# Mutating a nanobody against ATP phosphoribosyltransferase

The target was ATP phosphoribosyltransferase from Aspergillaceae, possibly a single domain of it.

Target sequence: MSTSSAGPERYKLIFFVPLEHVEQCKEAVFATGAGCFPGGKYTKCCFQTQGQGQFLPSGGANPAIGAVGQLERVEEMKVEVMCVGRSIMLDAVRELIKAHPYEEVAYEVYRMEEV

Starting nanobody (numbered sequentially, like the target): QVQLQESGGGLVQPGGSLRLSCAASGSISSHNTMGWYRQTPGNQRELVATILSNGITNYADSLKGRFTISRENAENTVYLQMNSLKPEDTAIYYCKYSDMKSHADRNEYWGQGTQVTVSS

Computed backbone of the complex, before any changes:
Amino acid sequence: MSTSSAGPERYKLIFFVPLEHVEQCKEAVFATGAGCFPGGKYTKCCFQTQGQGQFLPSGGANPAIGAVGQLERVEEMKVEVMCVGRSIMLDAVRELIKAHPYEEVAYEVYRMEEV
Amino acid sequence: QVQLQESGGGLVQPGGSLRLSCAASGSISSHNTMGWYRQTPGNQRELVATILSNGITNYADSLKGRFTISRENAENTVYLQMNSLKPEDTAIYYCKYSDMKSHADRNEYWGQGTQVTVSS
Repeated sequence: MSTSSAGPERYKLIFFVPLEHVEQCKEAVFATGAGCFPGGKYTKCCFQTQGQGQFLPSGGANPAIGAVGQLERVEEMKVEVMCVGRSIMLDAVRELIKAHPYEEVAYEVYRMEEV
Repeated sequence: QVQLQESGGGLVQPGGSLRLSCAASGSISSHNTMGWYRQTPGNQRELVATILSNGITNYADSLKGRFTISRENAENTVYLQMNSLKPEDTAIYYCKYSDMKSHADRNEYWGQGTQVTVSS
């Protein structure tokens, strides 16, 4: 049982996607109501940063580029979206997975501290 | 391990229509993206449209409304319906197949291209 009558909990959804697919993923996420601040004055809000993902394929990996034991780098967009309420956060994750070009989607969800 | 066979290109008058098709065969993933890109001499290939195996589409902004991408998953075939064709649509159109399990496990294949020429 929550001990507070304050507004709904807030979450930060962070995901990583190839540049050519970022808009399709953002639209899917925003359609759930993610990216809306309390008060409703701003919608489709996010922060995005173009960057470089890095990984080292190891034994058991099936790399599409490079080889096992060779450091690989890929250009990606990192997108950060606030979700107000757990149901919106869960919907946003579900719709992100549907729209994402990867079968195994790179995303993280953090619960935001109430300060 | 994926082969792509494109068809449907050709010569058409301005205002006309063409339907391109691309059949994928070989080791086809159940989660994949197929799409069309085009290229004119001296320029980089540009995105036309993509469609995920679940039907989600993406279009180049300038082409939305005139071009429609669709697919038949049972036959692993993607189509590009091109309407209201203009001389600037003249290009080689390439089919692309990709299955991207993760950022570290990505497979991409290109077709040989099919010429579309729009002229009177």

Every structure and binding outcome here was predicted by computation, and none was measured.

1. Lys101Tyr/Ala104Leu, both in CDR3, greatly weakened predicted binding relative to the starting nanobody, which remained the reference. Binder Lys101 had formed backbone hydrogen bonds with target Glu103 and Glu104, while binder Ala104 lay against target Phe55 and bonded backbone to backbone with target Ala64. The mutant could not be placed reliably, so neither mutation could be singled out.

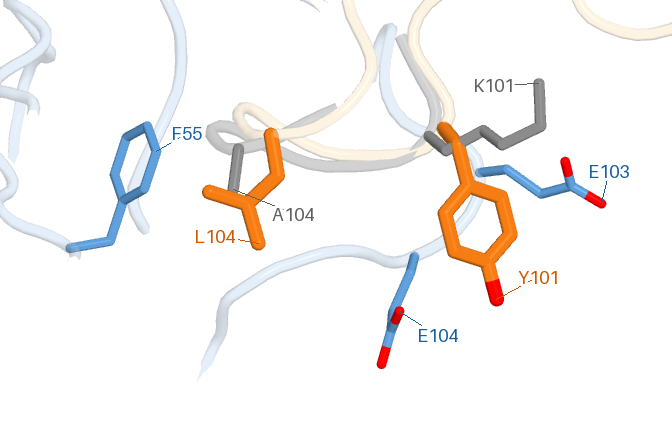
Lys101Tyr/Ala104Leu beside target Phe55, Glu103 and Glu104, with old side chains gray, new ones orange and target residues blue. Dashes in these pictures mark polar contacts in a single prediction; the description keeps to bonds found in a majority of the models.

2. What Ile56Val/Ser102Asn did to predicted binding was improve it, and this mutant became the reference. In CDR2, the smaller Val56 kept contact with target Ala99 but no longer reached target Lys98. In CDR3, Ser102 had only brushed the target, whereas the longer Asn102 hydrogen-bonded to target Glu104. That bond plausibly helped offset the loss of another, between binder His103 and target Glu76, although the two mutations were not tested separately.

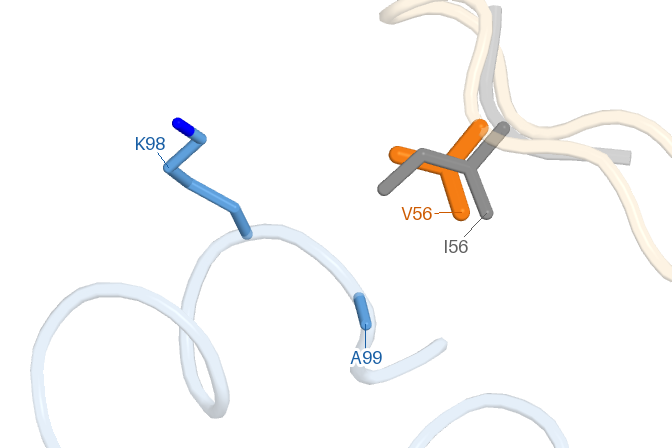
Ile56Val beside target Lys98 and Ala99.

3. Benchmarked against the reference, Leu52Pro/Arg106Gly ranked far lower for predicted binding. Leu52 in CDR2 had rested on target Ala99, while Arg106 in CDR3 had only grazed target Pro18, Val74 and Tyr102. No dependable pose emerged. Proline restricts the backbone and glycine loosens it, so either might have altered its loop's shape.

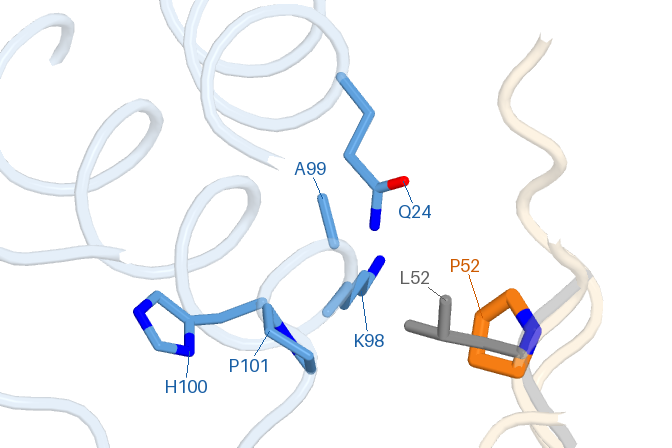
Leu52Pro near target Lys98, Ala99, His100 and Pro101.

4. Modelled engagement of the target by Asn102Leu/Asn107Asp waned sharply, and the mutant's position on the target was uncertain. Leucine in CDR3 could not reproduce the hydrogen bond from binder Asn102 to target Glu104, and binder Asn107 had made no consistent contact. Losing a polar partner for the glutamate was a plausible cause, though the added negative charge could also have mattered.

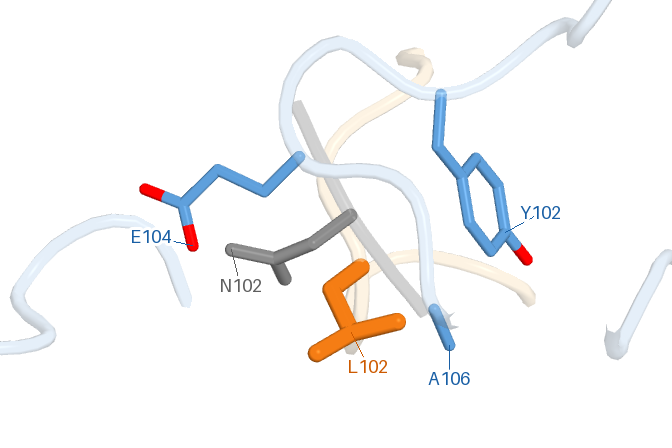
Asn102Leu near target Tyr102, Glu104 and Ala106.

5. Predicted affinity following Asn102Phe/Arg106Val turned out much lower. Binder Phe102 leaned on target Phe55 and Glu104 in place of the hydrogen bond, and Val106, like the arginine before it, made only glancing contacts. Binder His103 regained its bond to target Glu76, but binder Lys101 lost a salt bridge to target Glu104. This suggested that nonpolar packing was a poor substitute for polar partners around that glutamate.

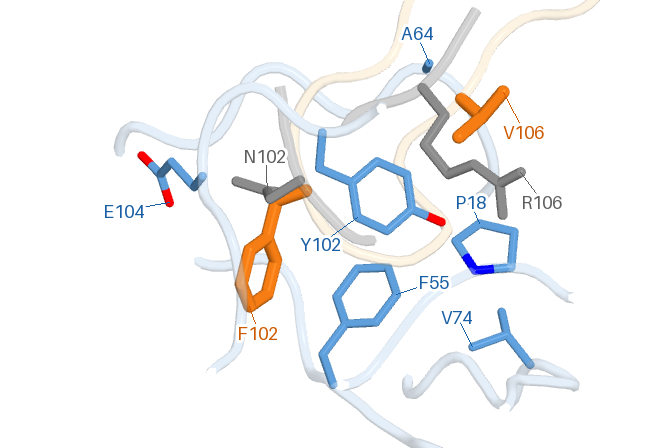
Asn102Phe/Arg106Val near target Phe55, Ala64, Tyr102 and Glu104.

6. The predicted consequence of Asn54Phe/Arg106Tyr was greatly weakened binding. In CDR2, Asn54 had hydrogen-bonded to the backbone of target Lys98, a residue that phenylalanine could only rest against. Binder Tyr106 gained backbone hydrogen bonding with target Asn62 and contact with target Ala64. Elsewhere, framework Tyr37 lost its bond to target Glu20, and CDR1 His31 switched from the backbone of target Pro101 to that of His100, hinting that the nanobody had shifted.

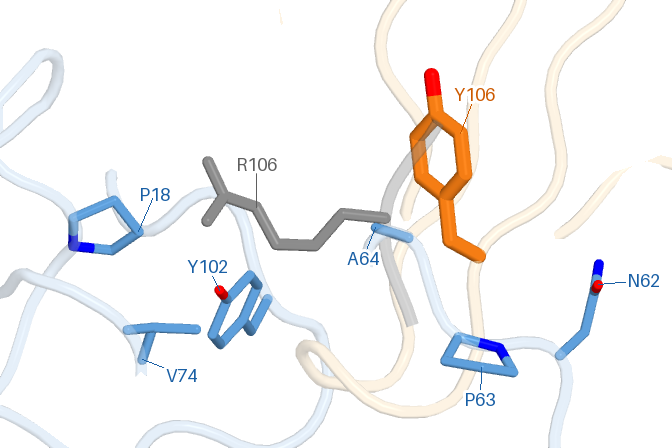
Arg106Tyr near target Asn62, Pro63, Ala64 and Tyr102.

7. What Thr33Asn/Val56Trp did to predicted binding was reduce it. Position 33 in CDR1 stayed marginal, while the bulky binder Trp56 reached target Gln24 as well as Ala99. Binder Leu52 moved from target Ala99 to His21 and Pro101, and the hydrogen bonds from binder His31 to target Pro101 and binder Tyr37 to target Glu20 disappeared. The large ring may have nudged its neighbours out of place.

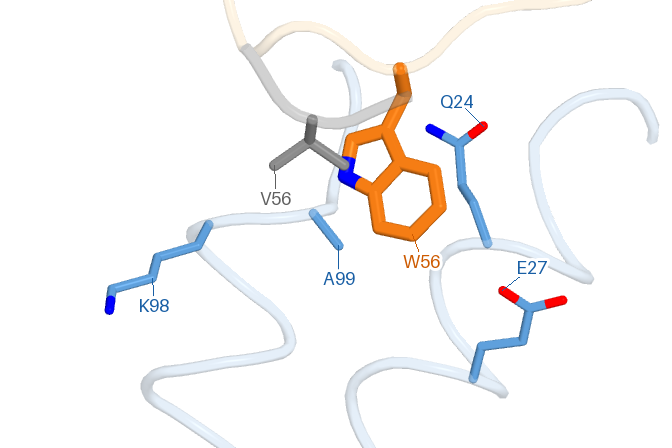
Val56Trp beside target Gln24, Glu27, Lys98 and Ala99.

8. Against the reference, His103Arg/Asn107Tyr ranked higher for predicted binding and took its place. Binder Arg103 kept the histidine's contacts with target Phe55 and Tyr102, reached target Gly53 and formed a salt bridge with target Glu76. Arginine seemed well suited here, being long enough to lie along aromatic rings and still deliver a positive charge to the acid. Binder Tyr107 added contact with target Ala64, and binder His31 gained a hydrogen bond to the backbone of target Glu103.

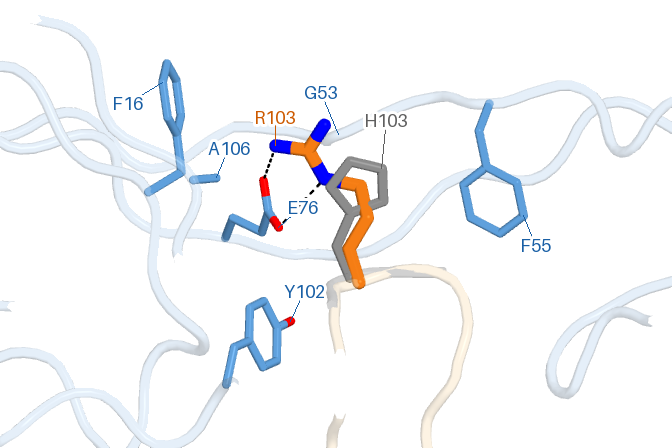
His103Arg among target Gly53, Phe55, Glu76 and Tyr102.

9. Modelled engagement by Ser30Asp/Ala104Tyr persisted essentially unchanged, so the reference was kept. Position 30 in CDR1 made no lasting contact with either side chain. Binder Tyr104 lay on target Phe55 as alanine had, while binder Arg103 left target Gly53 and Phe55 and touched target Ala106. The larger ring apparently traded one contact for another.

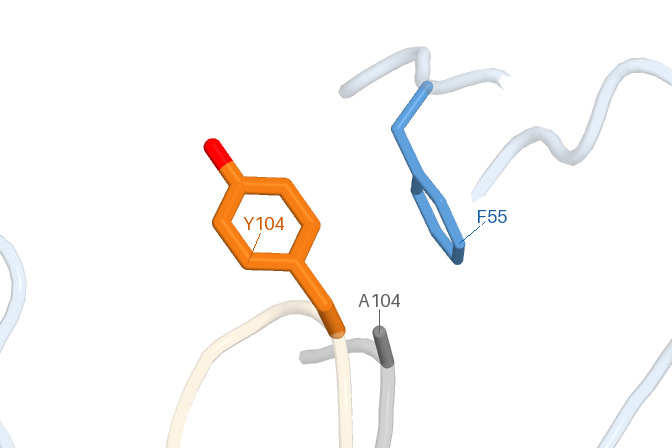
Ala104Tyr beside target Phe55.

10. Predicted affinity following Gly55Arg/Ala104Tyr came out about the same, and neither mutation was carried forward. Binder position 55 in CDR2 found no steady partner even as a long, charged arginine. Binder Tyr104 again sat on target Phe55, with the same rearrangement of binder Arg103.

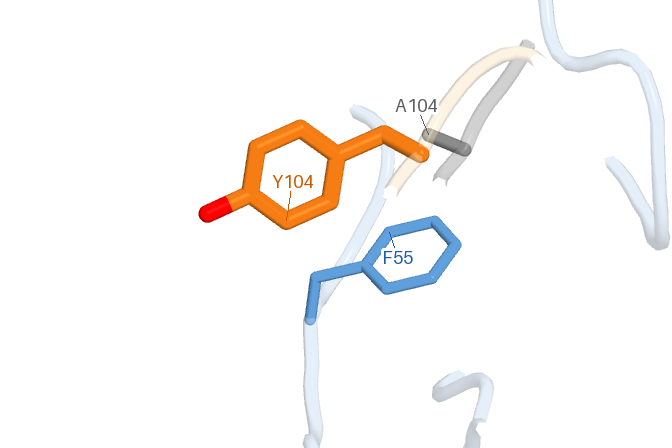
Ala104Tyr against target Phe55.

11. Asp105Asn/Arg106Gly preserved predicted binding, leaving the reference in place. Binder Asn105 hydrogen-bonded to the backbone of target Asn62, where aspartate had made no stable contact. Glycine gave up the packing of binder Arg106 on target Ile65 and Tyr102, and binder Tyr107 left target Ala64. The arginine was thus dispensable in this setting, which cast suspicion on Leu52Pro in mutant 3.

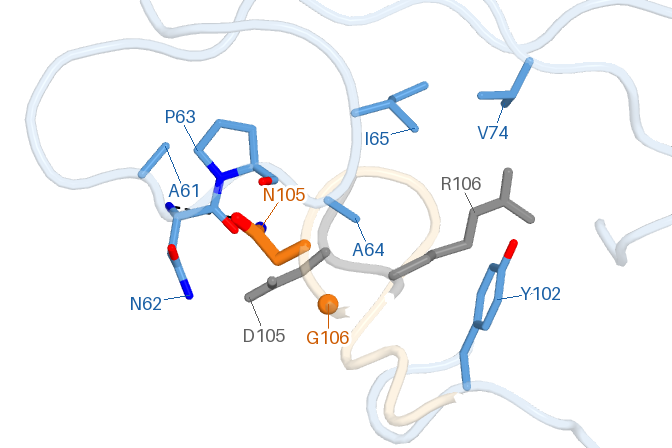
Asp105Asn/Arg106Gly near target Asn62, Ala64, Ile65 and Tyr102.

12. What Ser53Thr/Ala104Tyr did to predicted binding was essentially nothing, and the reference stood. Neither serine nor threonine at this CDR2 position held a target contact, and binder Tyr104 once more replaced binder Arg103 on target Phe55. Such repeated tolerance of a large residue suggested that Lys101Tyr had been the greater problem in mutant 1.

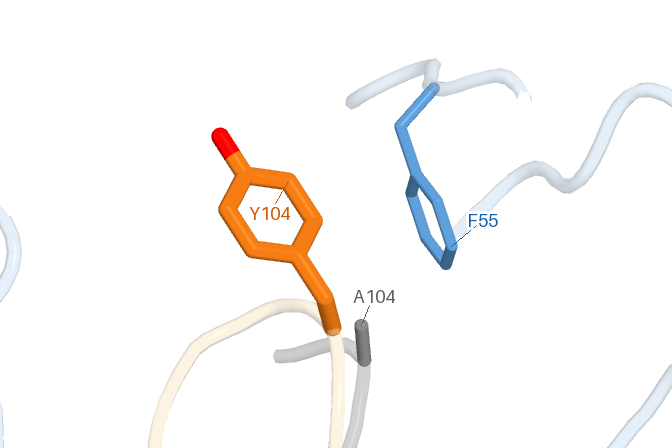
Ala104Tyr next to target Phe55.

13. Compared with the reference, Arg103Phe/Asp105Thr ranked lower for predicted binding. Binder Phe103 fitted against target Phe55, Val74 and Tyr102 but could not form the salt bridge with target Glu76. Binder Thr105 merely skimmed target Ala64. Since aromatic packing survived, the missing charge was the likelier cause, in keeping with the earlier gain when arginine arrived.

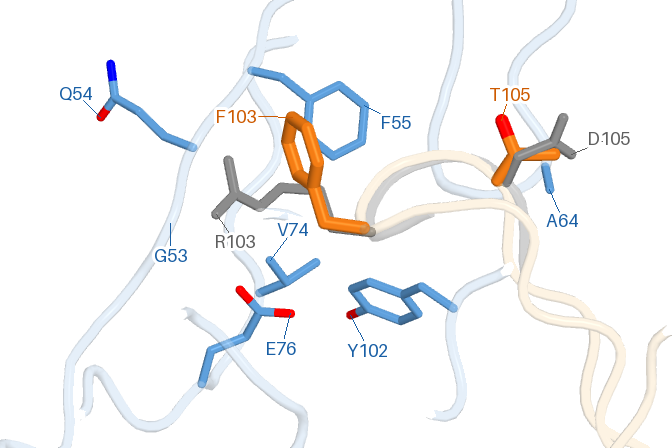
Arg103Phe/Asp105Thr near target Phe55, Ala64, Val74, Glu76 and Tyr102.

14. Modelled engagement by Thr57Asn/Lys101Met waned. Position 57 in CDR2 only grazed target Gln24 before and after. Binder Met101 kept the backbone hydrogen bonds with target Glu103 and Glu104 and lay against both, but the salt bridge to Glu104 was gone. As methionine roughly matches lysine in shape, the result pointed to a need for positive charge beside this acidic loop, though binder His31 and Leu52 also lost contacts.

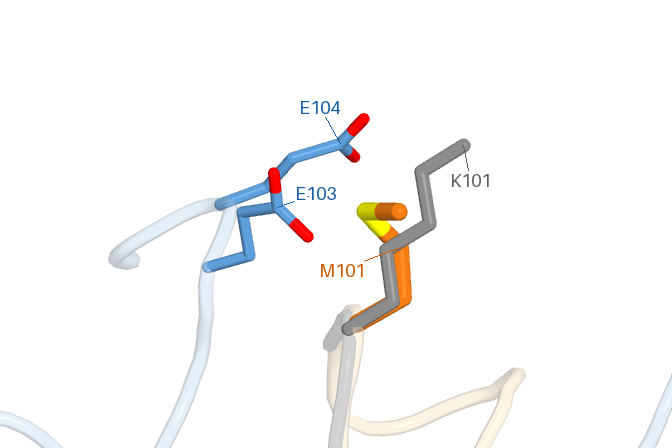
Lys101Met beside target Glu103 and Glu104.

15. Predicted affinity following Asn54Asp/Asn58Lys was far lower, and no trustworthy pose was obtained. Both CDR2 asparagines had formed hydrogen bonds, Asn54 with the backbone of target Lys98, and Asn58 with target Gln24 and the backbone of target Glu20. Aspartate normally cannot donate a hydrogen bond to a backbone carbonyl, and lysine may have been too long for its site. Either change could have been responsible.

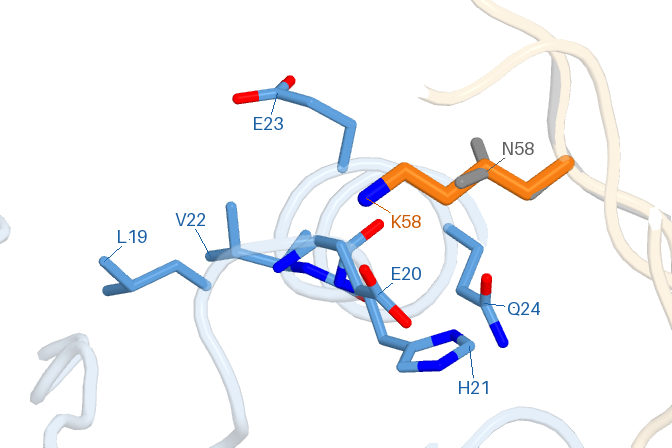
Asn58Lys near target Glu20, His21 and Gln24, with the mutant laid onto the reference's pose.

16. The predicted consequence of Ala104Thr/Tyr107Asp was preserved binding, and the reference was retained. Binder Thr104 maintained contact with target Phe55, while Asp107 lost the tyrosine's contact with target Ala64. This tolerance suggested that His103Arg had supplied most of the gain in mutant 8, and that Asn102Leu had done most of the harm in mutant 4.

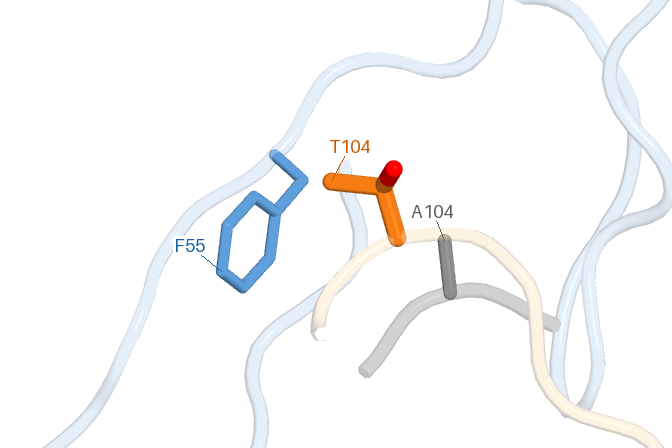
Ala104Thr beside target Phe55.

17. Thr33Val/Tyr107Asn did essentially nothing to predicted binding and was not adopted. The nonpolar binder Val33 settled against target Pro101, which threonine had only brushed, while binder Asn107 let go of target Ala64. Either both contacts mattered little or their effects cancelled.

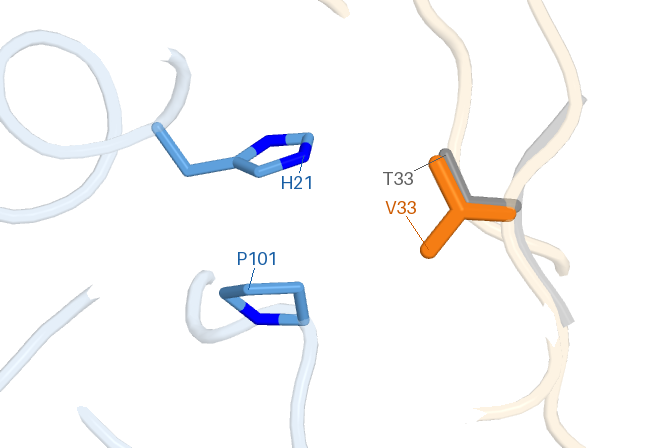
Thr33Val beside target His21 and Pro101.

18. Benchmarked against the reference, Asn102His/Arg106Thr ranked lower for predicted binding. Binder His102 touched target Glu104 without hydrogen-bonding to it, and binder Thr106 kept contact with target Tyr102 but not Ile65. Since even glycine had been tolerated at binder position 106, the lost hydrogen bond was the more probable cause. Polarity alone at binder position 102 was apparently not enough.

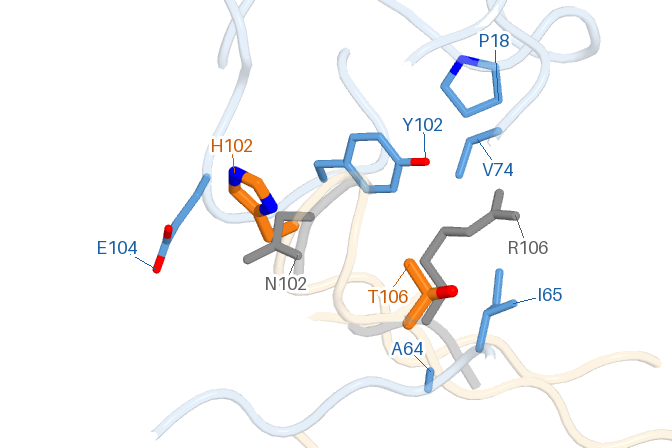
Asn102His/Arg106Thr near target Ile65, Tyr102 and Glu104.

The best design overall was mutant 8, carrying Ile56Val/Ser102Asn/His103Arg/Asn107Tyr. Its predicted binding was far better than that of the starting nanobody, with moderate confidence in the modelled interface.

Final nanobody: QVQLQESGGGLVQPGGSLRLSCAASGSISSHNTMGWYRQTPGNQRELVATILSNGVTNYADSLKGRFTISRENAENTVYLQMNSLKPEDTAIYYCKYSDMKNRADRYEYWGQGTQVTVSS

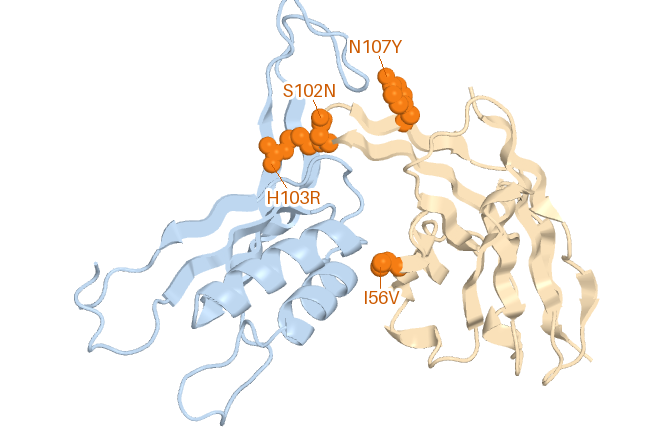
The final complex, with the target pale blue, the binder pale orange and side chains that differ from the start as orange spheres.

For this target, the predictions favored a CDR3 that paired its backbone with target Glu103 and Glu104 and offered polar partners to nearby acids. That meant binder Lys101 and Asn102 facing target Glu104, and binder Arg103 reaching past target Phe55 and Tyr102 to Glu76. In CDR2, they favored modest nonpolar residues, Leu52 and Val56, against target Ala99, with Asn54 bonding to target Lys98 and Asn58 to target Glu20 and Gln24. Binder Tyr37 and Lys96 also held target Glu20, and binder His31 and Met100 met the target loop from Pro101 to Glu103, although these four were never mutated.

Binder positions 30, 33, 53, 55 and 104 to 107 each accepted some change without a predicted gain. With the caveat that mutations always came in pairs, the predictions argued against proline at binder position 52, a bulky ring at 56, loss of positive charge at 101 or 103, and replacement of the hydrogen-bonding asparagines at 54, 58 and 102.